Tuning a nanobody against a carrier domain-containing protein

Our starting design is a nanobody that uses all three CDR loops and part of its framework to sit against the target, a carrier domain-containing protein from Streptosporangiales. Every structure and binding effect here is computed, not measured.

Target sequence: MNESEVADVLRKYLTERILDASDVEIELNTPLLEWGILNSLTTTRLVGFIREQFGIEIPVEEMVGENFKDLLSISRLVTGLGGE

Starting nanobody: QVQLVESGGALVQPGGSLRLSCAASGFTVSNGFTRWYRQAPGKEREWVAAIFFNPDGTTYEDSVKGRFTISRDDARNTVYLQMNSLKPEDTAVYYCAANFFEDDDDPPDGGGYTHWGQGTQVTVSS

Numbering runs sequentially along each chain rather than by an antibody scheme. The binder's Phe33, Trp47, Ala50 and Phe52 together cover a hydrophobic patch of target Leu19, Val24, Trp35 and Ile37. Its CDR2 backbone hydrogen-bonds to that of target Trp35, while its Tyr37 and Thr114 bond to target Asp23 and Asp20, respectively. Each mutant is compared with the parent sequence, the best binder so far.

Binder Asp56 only grazes target Trp35. Is Asp56Phe worth making?

Prediction: Probably not; binding is expected to fall sharply. No reliable complex emerges, and the slight original contact does not explain why.

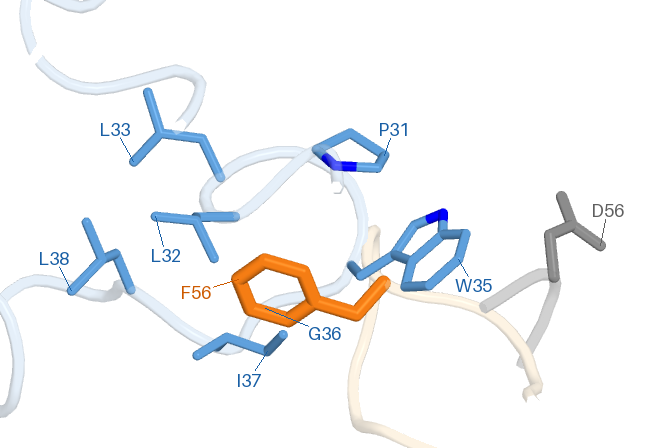
Asp56Phe overlaid on the parent's pose, with the old side chain gray, the new one orange and target residues, including Leu33 and Trp35, blue. These views use one predicted model apiece and draw its polar contacts as dashes; the text goes by what most predictions agree on, which may be fewer bonds.

Binder Ala50 rests against target Val24. Does Ala50Met gain or lose affinity?

Prediction: It likely loses a great deal. The nanobody finds no convincing placement, perhaps because methionine overfills a space that suits a methyl group.

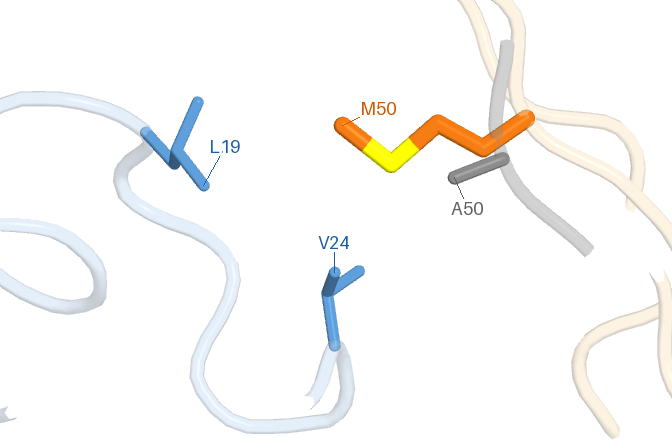
Ala50Met beside target Leu19 and Val24.

Binder Pro55, in CDR2, makes no lasting target contact. How does binding shift, if at all, with Pro55Gly?

Prediction: Computed binding shifts upward. Glycine makes no lasting contact either, but its flexible backbone may let the loop settle more comfortably. Pro55Gly joins the parent sequence.

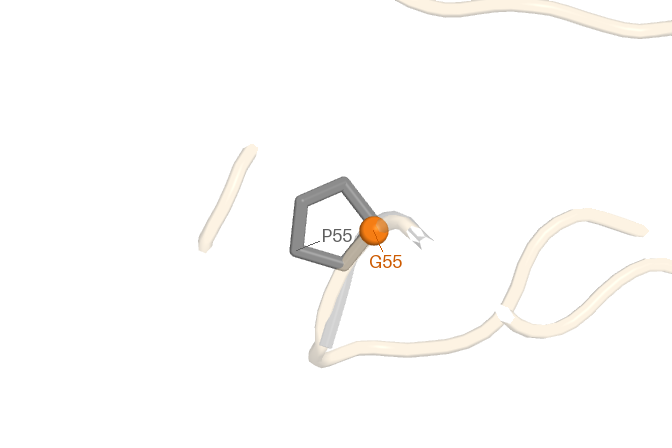
Pro55Gly, with no target residue close enough to draw.

Binder Phe52 nestles among target Leu19, Ile26, Trp35 and Ile37. Would Phe52Ala pay off?

Prediction: Probably not; a large loss is expected. No dependable pose remains, presumably because alanine leaves the middle of the hydrophobic patch unfilled.

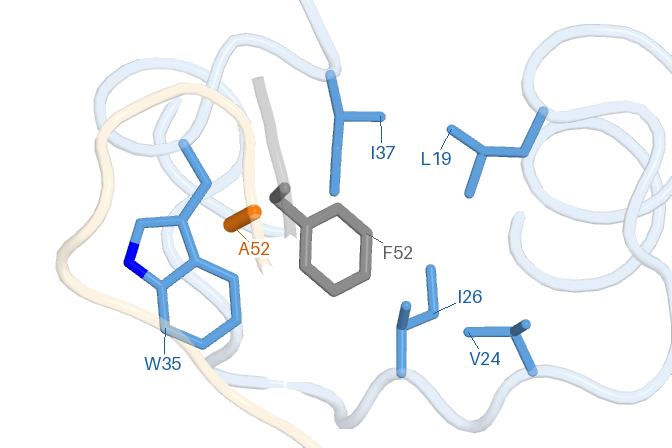
Phe52Ala overlaid on the parent's pose, among target Leu19, Ile26, Trp35 and Ile37.

Binder Asn54 hydrogen-bonds to the backbones of target Glu34 and Trp35 and leans on that tryptophan. Is Asn54Leu likely to gain or lose affinity?

Prediction: Likely to gain. Leucine keeps the backbone bond and lies against target Trp35 and Gly36. This nonpolar fit seems to outweigh losing the Glu34 bond, along with contacts from binder Thr59 and Asn99. Asn54Leu is carried forward.

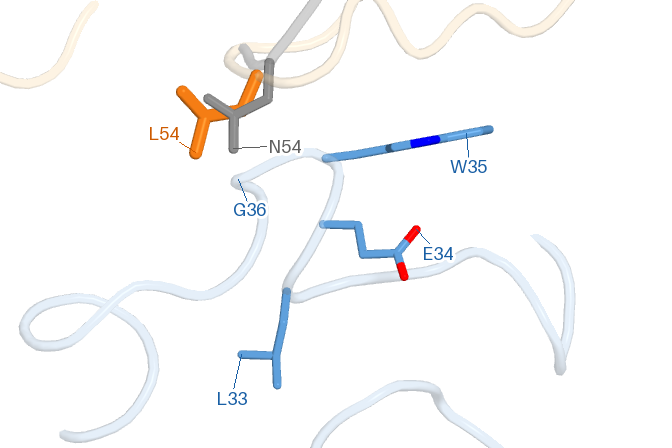
Asn54Leu beside target Glu34, Trp35 and Gly36.

In CDR3, binder Thr114 hydrogen-bonds to both the side chain and backbone of target Asp20. Which way, if either, does Thr114Arg move binding?

Prediction: Downward, in the model. Arginine forms a salt bridge with Asp20 and still bonds to its backbone, but binder Phe52 loses target Leu19. The charge pair may not repay the loss of threonine's close fit, so threonine stays.

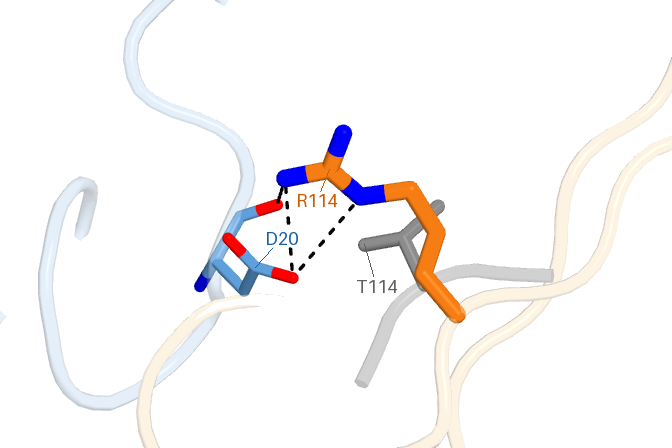
Thr114Arg beside target Asp20.

Binder Phe53 touches target Leu19 and Gly36 and pairs its backbone with target Trp35. Is Phe53Ile worth trying?

Prediction: Probably not; modelled binding drops steeply, with no trustworthy pose. Isoleucine is also hydrophobic, so its branched shape may be a poor replacement for the flat ring.

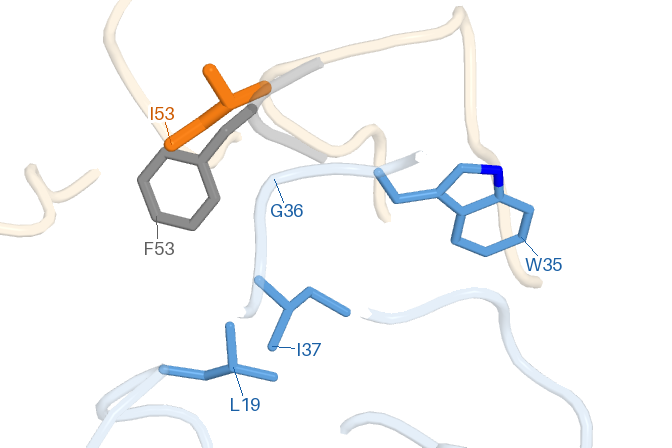
Phe53Ile near target Leu19, Trp35 and Gly36.

Return to binder Phe52, amid target Leu19, Ile26, Trp35 and Ile37. Should Phe52Val raise or lower affinity?

Prediction: It likely lowers it greatly. As with alanine, no credible complex forms, suggesting that small aliphatic groups cannot span this patch.

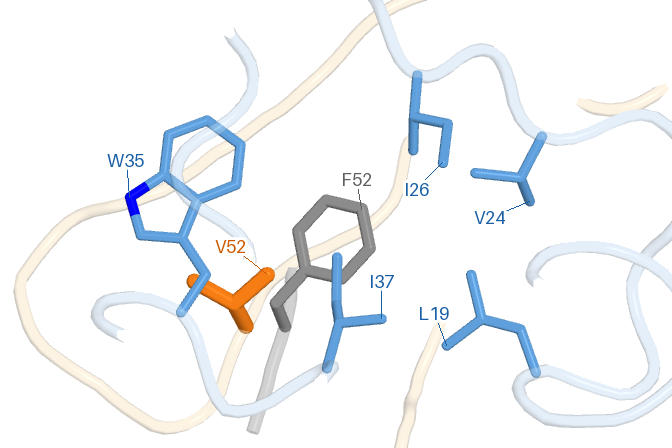
Phe52Val overlaid on the parent's pose, among target Leu19, Ile26, Trp35 and Ile37.

Binder Gly111 shares a backbone hydrogen bond with target Ile18. How does binding respond to Gly111Leu?

Prediction: It is expected to weaken. The bond disappears, leucine merely brushes target Arg17, and binder Phe52 and Thr114 each lose a contact. A side chain here may keep CDR3 from approaching as closely.

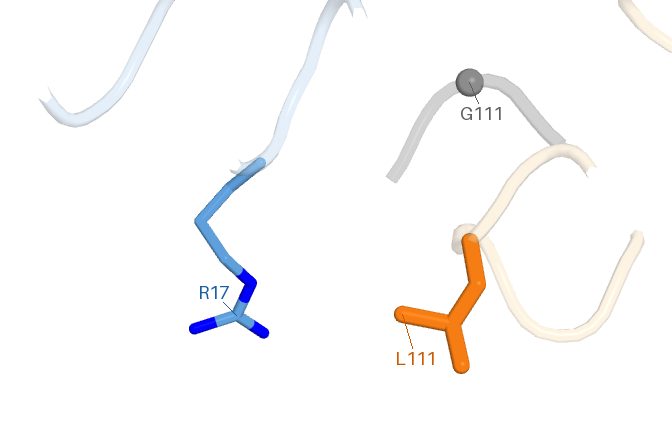
Gly111Leu near target Arg17, with the parent overlaid on the new pose.

Binder Leu54 lies against target Trp35 and Gly36, while binder Gly57 and Pro107 skim target Trp35 and Arg45, respectively. Is Leu54Phe+Gly57Leu+Pro107Gln worthwhile?

Prediction: Probably not; computed binding falls heavily, and the placement becomes uncertain. Crowding in CDR2 is plausible, but we cannot blame any one substitution.

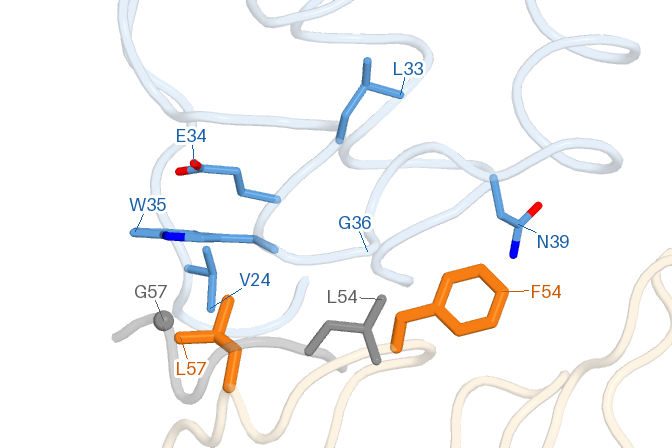
Leu54Phe and Gly57Leu near target Glu34, Trp35 and Gly36.

Binder Phe52 and Phe53 cover the patch around target Leu19, and the backbone of binder Pro108 bonds to target Arg45. Does Phe52Trp+Phe53Asn+Pro108Trp gain or lose affinity?

Prediction: It likely loses a lot, with no well-defined complex. Replacing both phenylalanines may spoil the packing, though the three effects cannot be separated.

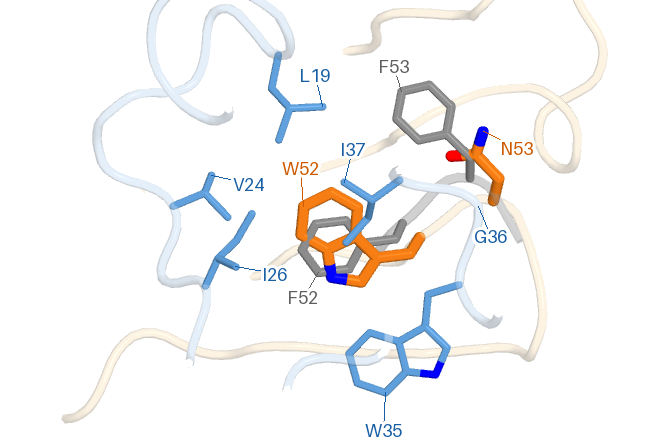
Phe52Trp and Phe53Asn among target Leu19, Trp35 and Ile37.

Binder Leu54 contacts target Trp35 and Gly36. How does binding shift, if at all, with Leu54Gly?

Prediction: Modelled binding shifts downward. Glycine loses the packing and even the backbone bond to Trp35. Asparagine and leucine both make that bond, so a side chain probably helps position the backbone.

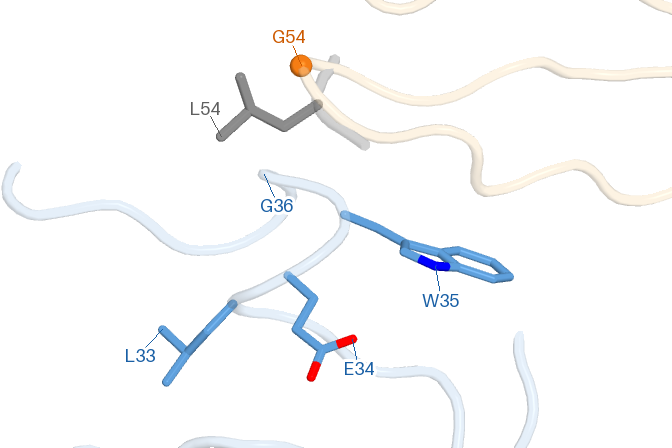
Leu54Gly beside target Glu34, Trp35 and Gly36.

Binder Pro107 and Asp109 lightly touch target Arg45, the aspartate also grazes target Arg17, and binder Gly111 bonds to target Ile18. Is Pro107Ser+Asp109Tyr+Gly111Glu worth it?

Prediction: Not for binding; little change is expected. Serine makes no steady contact, tyrosine meets target Thr42, and glutamate forms a salt bridge with Arg45. These gains may only offset lost backbone bonds from binder Pro108, Gly111 and Thr114. The parent sequence stays.

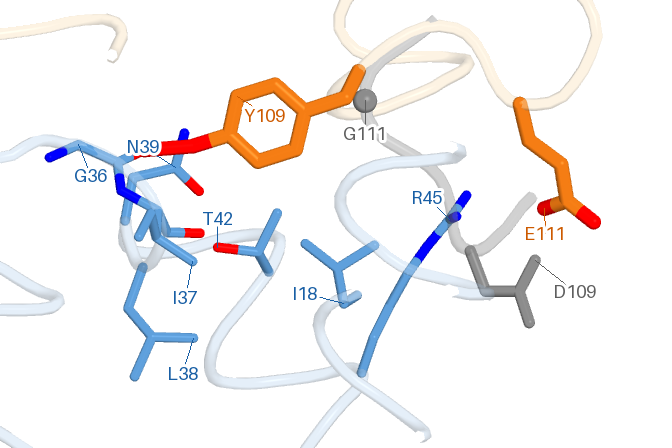
Asp109Tyr and Gly111Glu near target Ile18, Thr42 and Arg45, with the parent overlaid on the new pose.

Binder Gly112 just reaches target Asp20. Would Gly112Ile gain or lose affinity?

Prediction: Likely neither; affinity probably holds. Isoleucine makes only glancing contact with target Arg17, Ile18 and Asp20, while some contacts elsewhere slip. It is not kept.

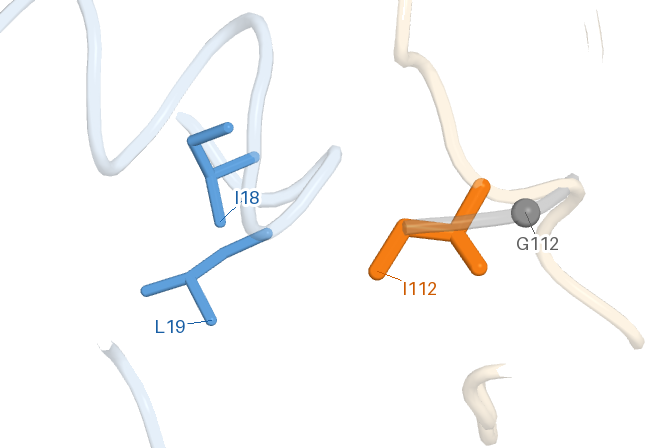
Gly112Ile near target Ile18 and Leu19.

Consider binder Gly111 again, with its backbone bond to target Ile18. What does Gly111Met do to binding?

Prediction: Computed binding declines. Methionine settles against target Leu19, but the bond is gone, as with leucine and glutamate. The added packing apparently cannot compensate.

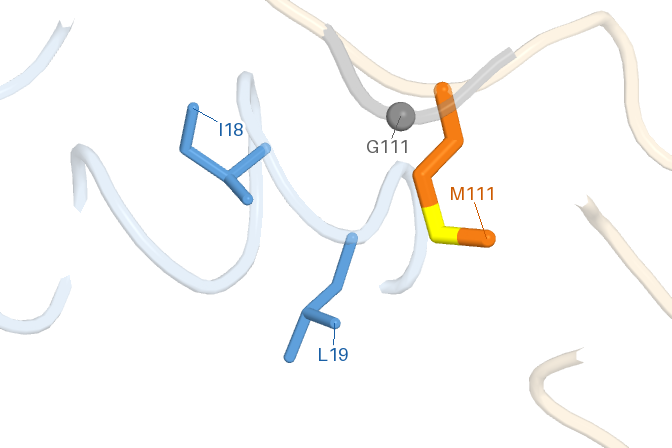
Gly111Met beside target Ile18 and Leu19.

Binder Gly32 has no stable target contact, binder Asn99 brushes target Leu19 and Asp20, and binder Phe101 rests on target Thr42. Is Gly32Ser+Asn99Arg+Phe101Tyr worth making?

Prediction: Probably, yes; a gain is expected. Serine makes no stable contact, arginine skims target Ile18 through Asp20, and tyrosine hydrogen-bonds to the backbone of target Gly36 while lying against target Asn39. The added hydroxyl is a tempting explanation, but no mutant isolates it. All three enter the parent sequence.

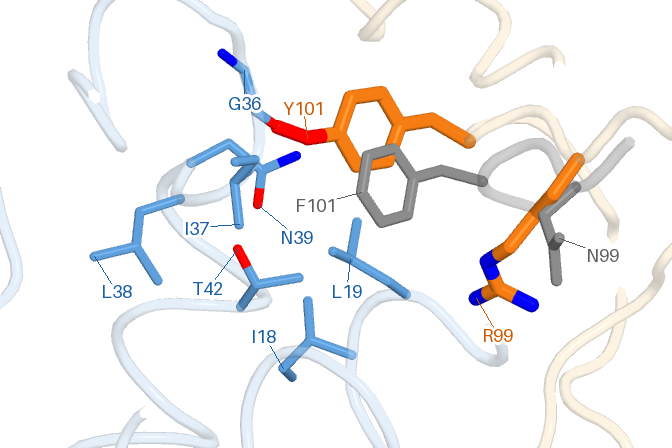
Phe101Tyr and Asn99Arg near target Ile18, Leu19, Gly36 and Asn39.

Binder Asp56 now has no persistent target contact. Does Asp56Gly gain or lose affinity?

Prediction: Likely neither. Glycine also stays clear of the target, suggesting that the aspartate contributes little directly. The parent sequence is retained.

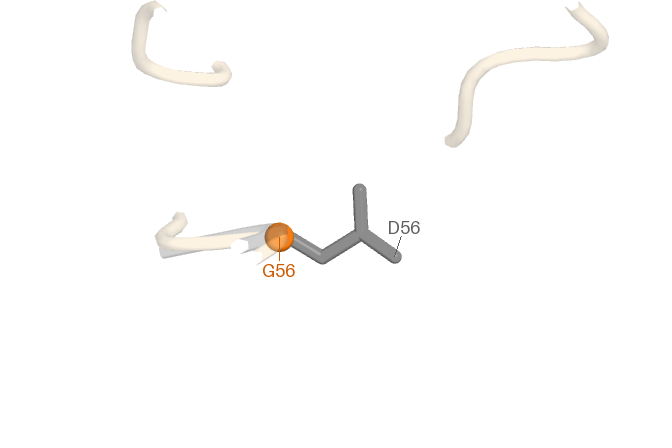
Asp56Gly, with no target residue close enough to draw.

The best design overall carries Gly32Ser+Asn54Leu+Pro55Gly+Asn99Arg+Phe101Tyr. It is predicted to bind far better than the start, with a confidently modelled interface.

Final nanobody: QVQLVESGGALVQPGGSLRLSCAASGFTVSNSFTRWYRQAPGKEREWVAAIFFLGDGTTYEDSVKGRFTISRDDARNTVYLQMNSLKPEDTAVYYCAARFYEDDDDPPDGGGYTHWGQGTQVTVSS

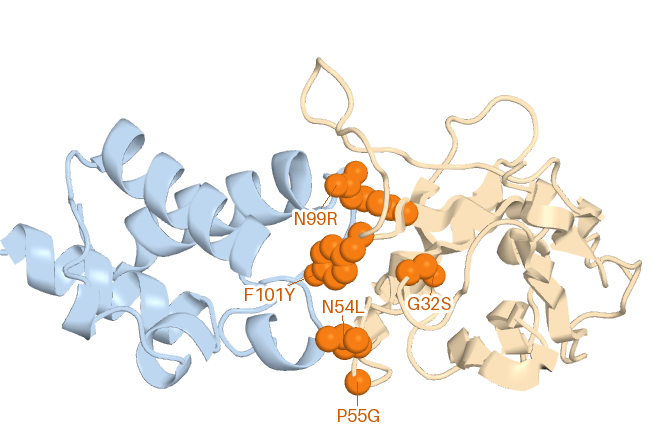
The final complex, with the target pale blue, the binder pale orange and side chains that differ from the start as orange spheres.

So what does this target want? The predictions favor phenylalanines at binder positions 52 and 53 on its hydrophobic patch, a small alanine at 50, leucine at 54 against target Trp35, and glycine over proline at 55. Binder Phe33, Tyr37 and Trp47 also carry the interface, though no mutant tests them. In CDR3, the predictions favor glycine at 111 and threonine at 114, facing target Ile18 and Asp20. Binder Tyr101 is supported only together with Ser32 and Arg99.

They argue against aliphatic replacements for the CDR2 rings, bulk at binder positions 50 and 56, and stripping the side chain from 54. They also caution against giving up CDR3's close hydrogen bonds for a new salt bridge or hydrophobic contact.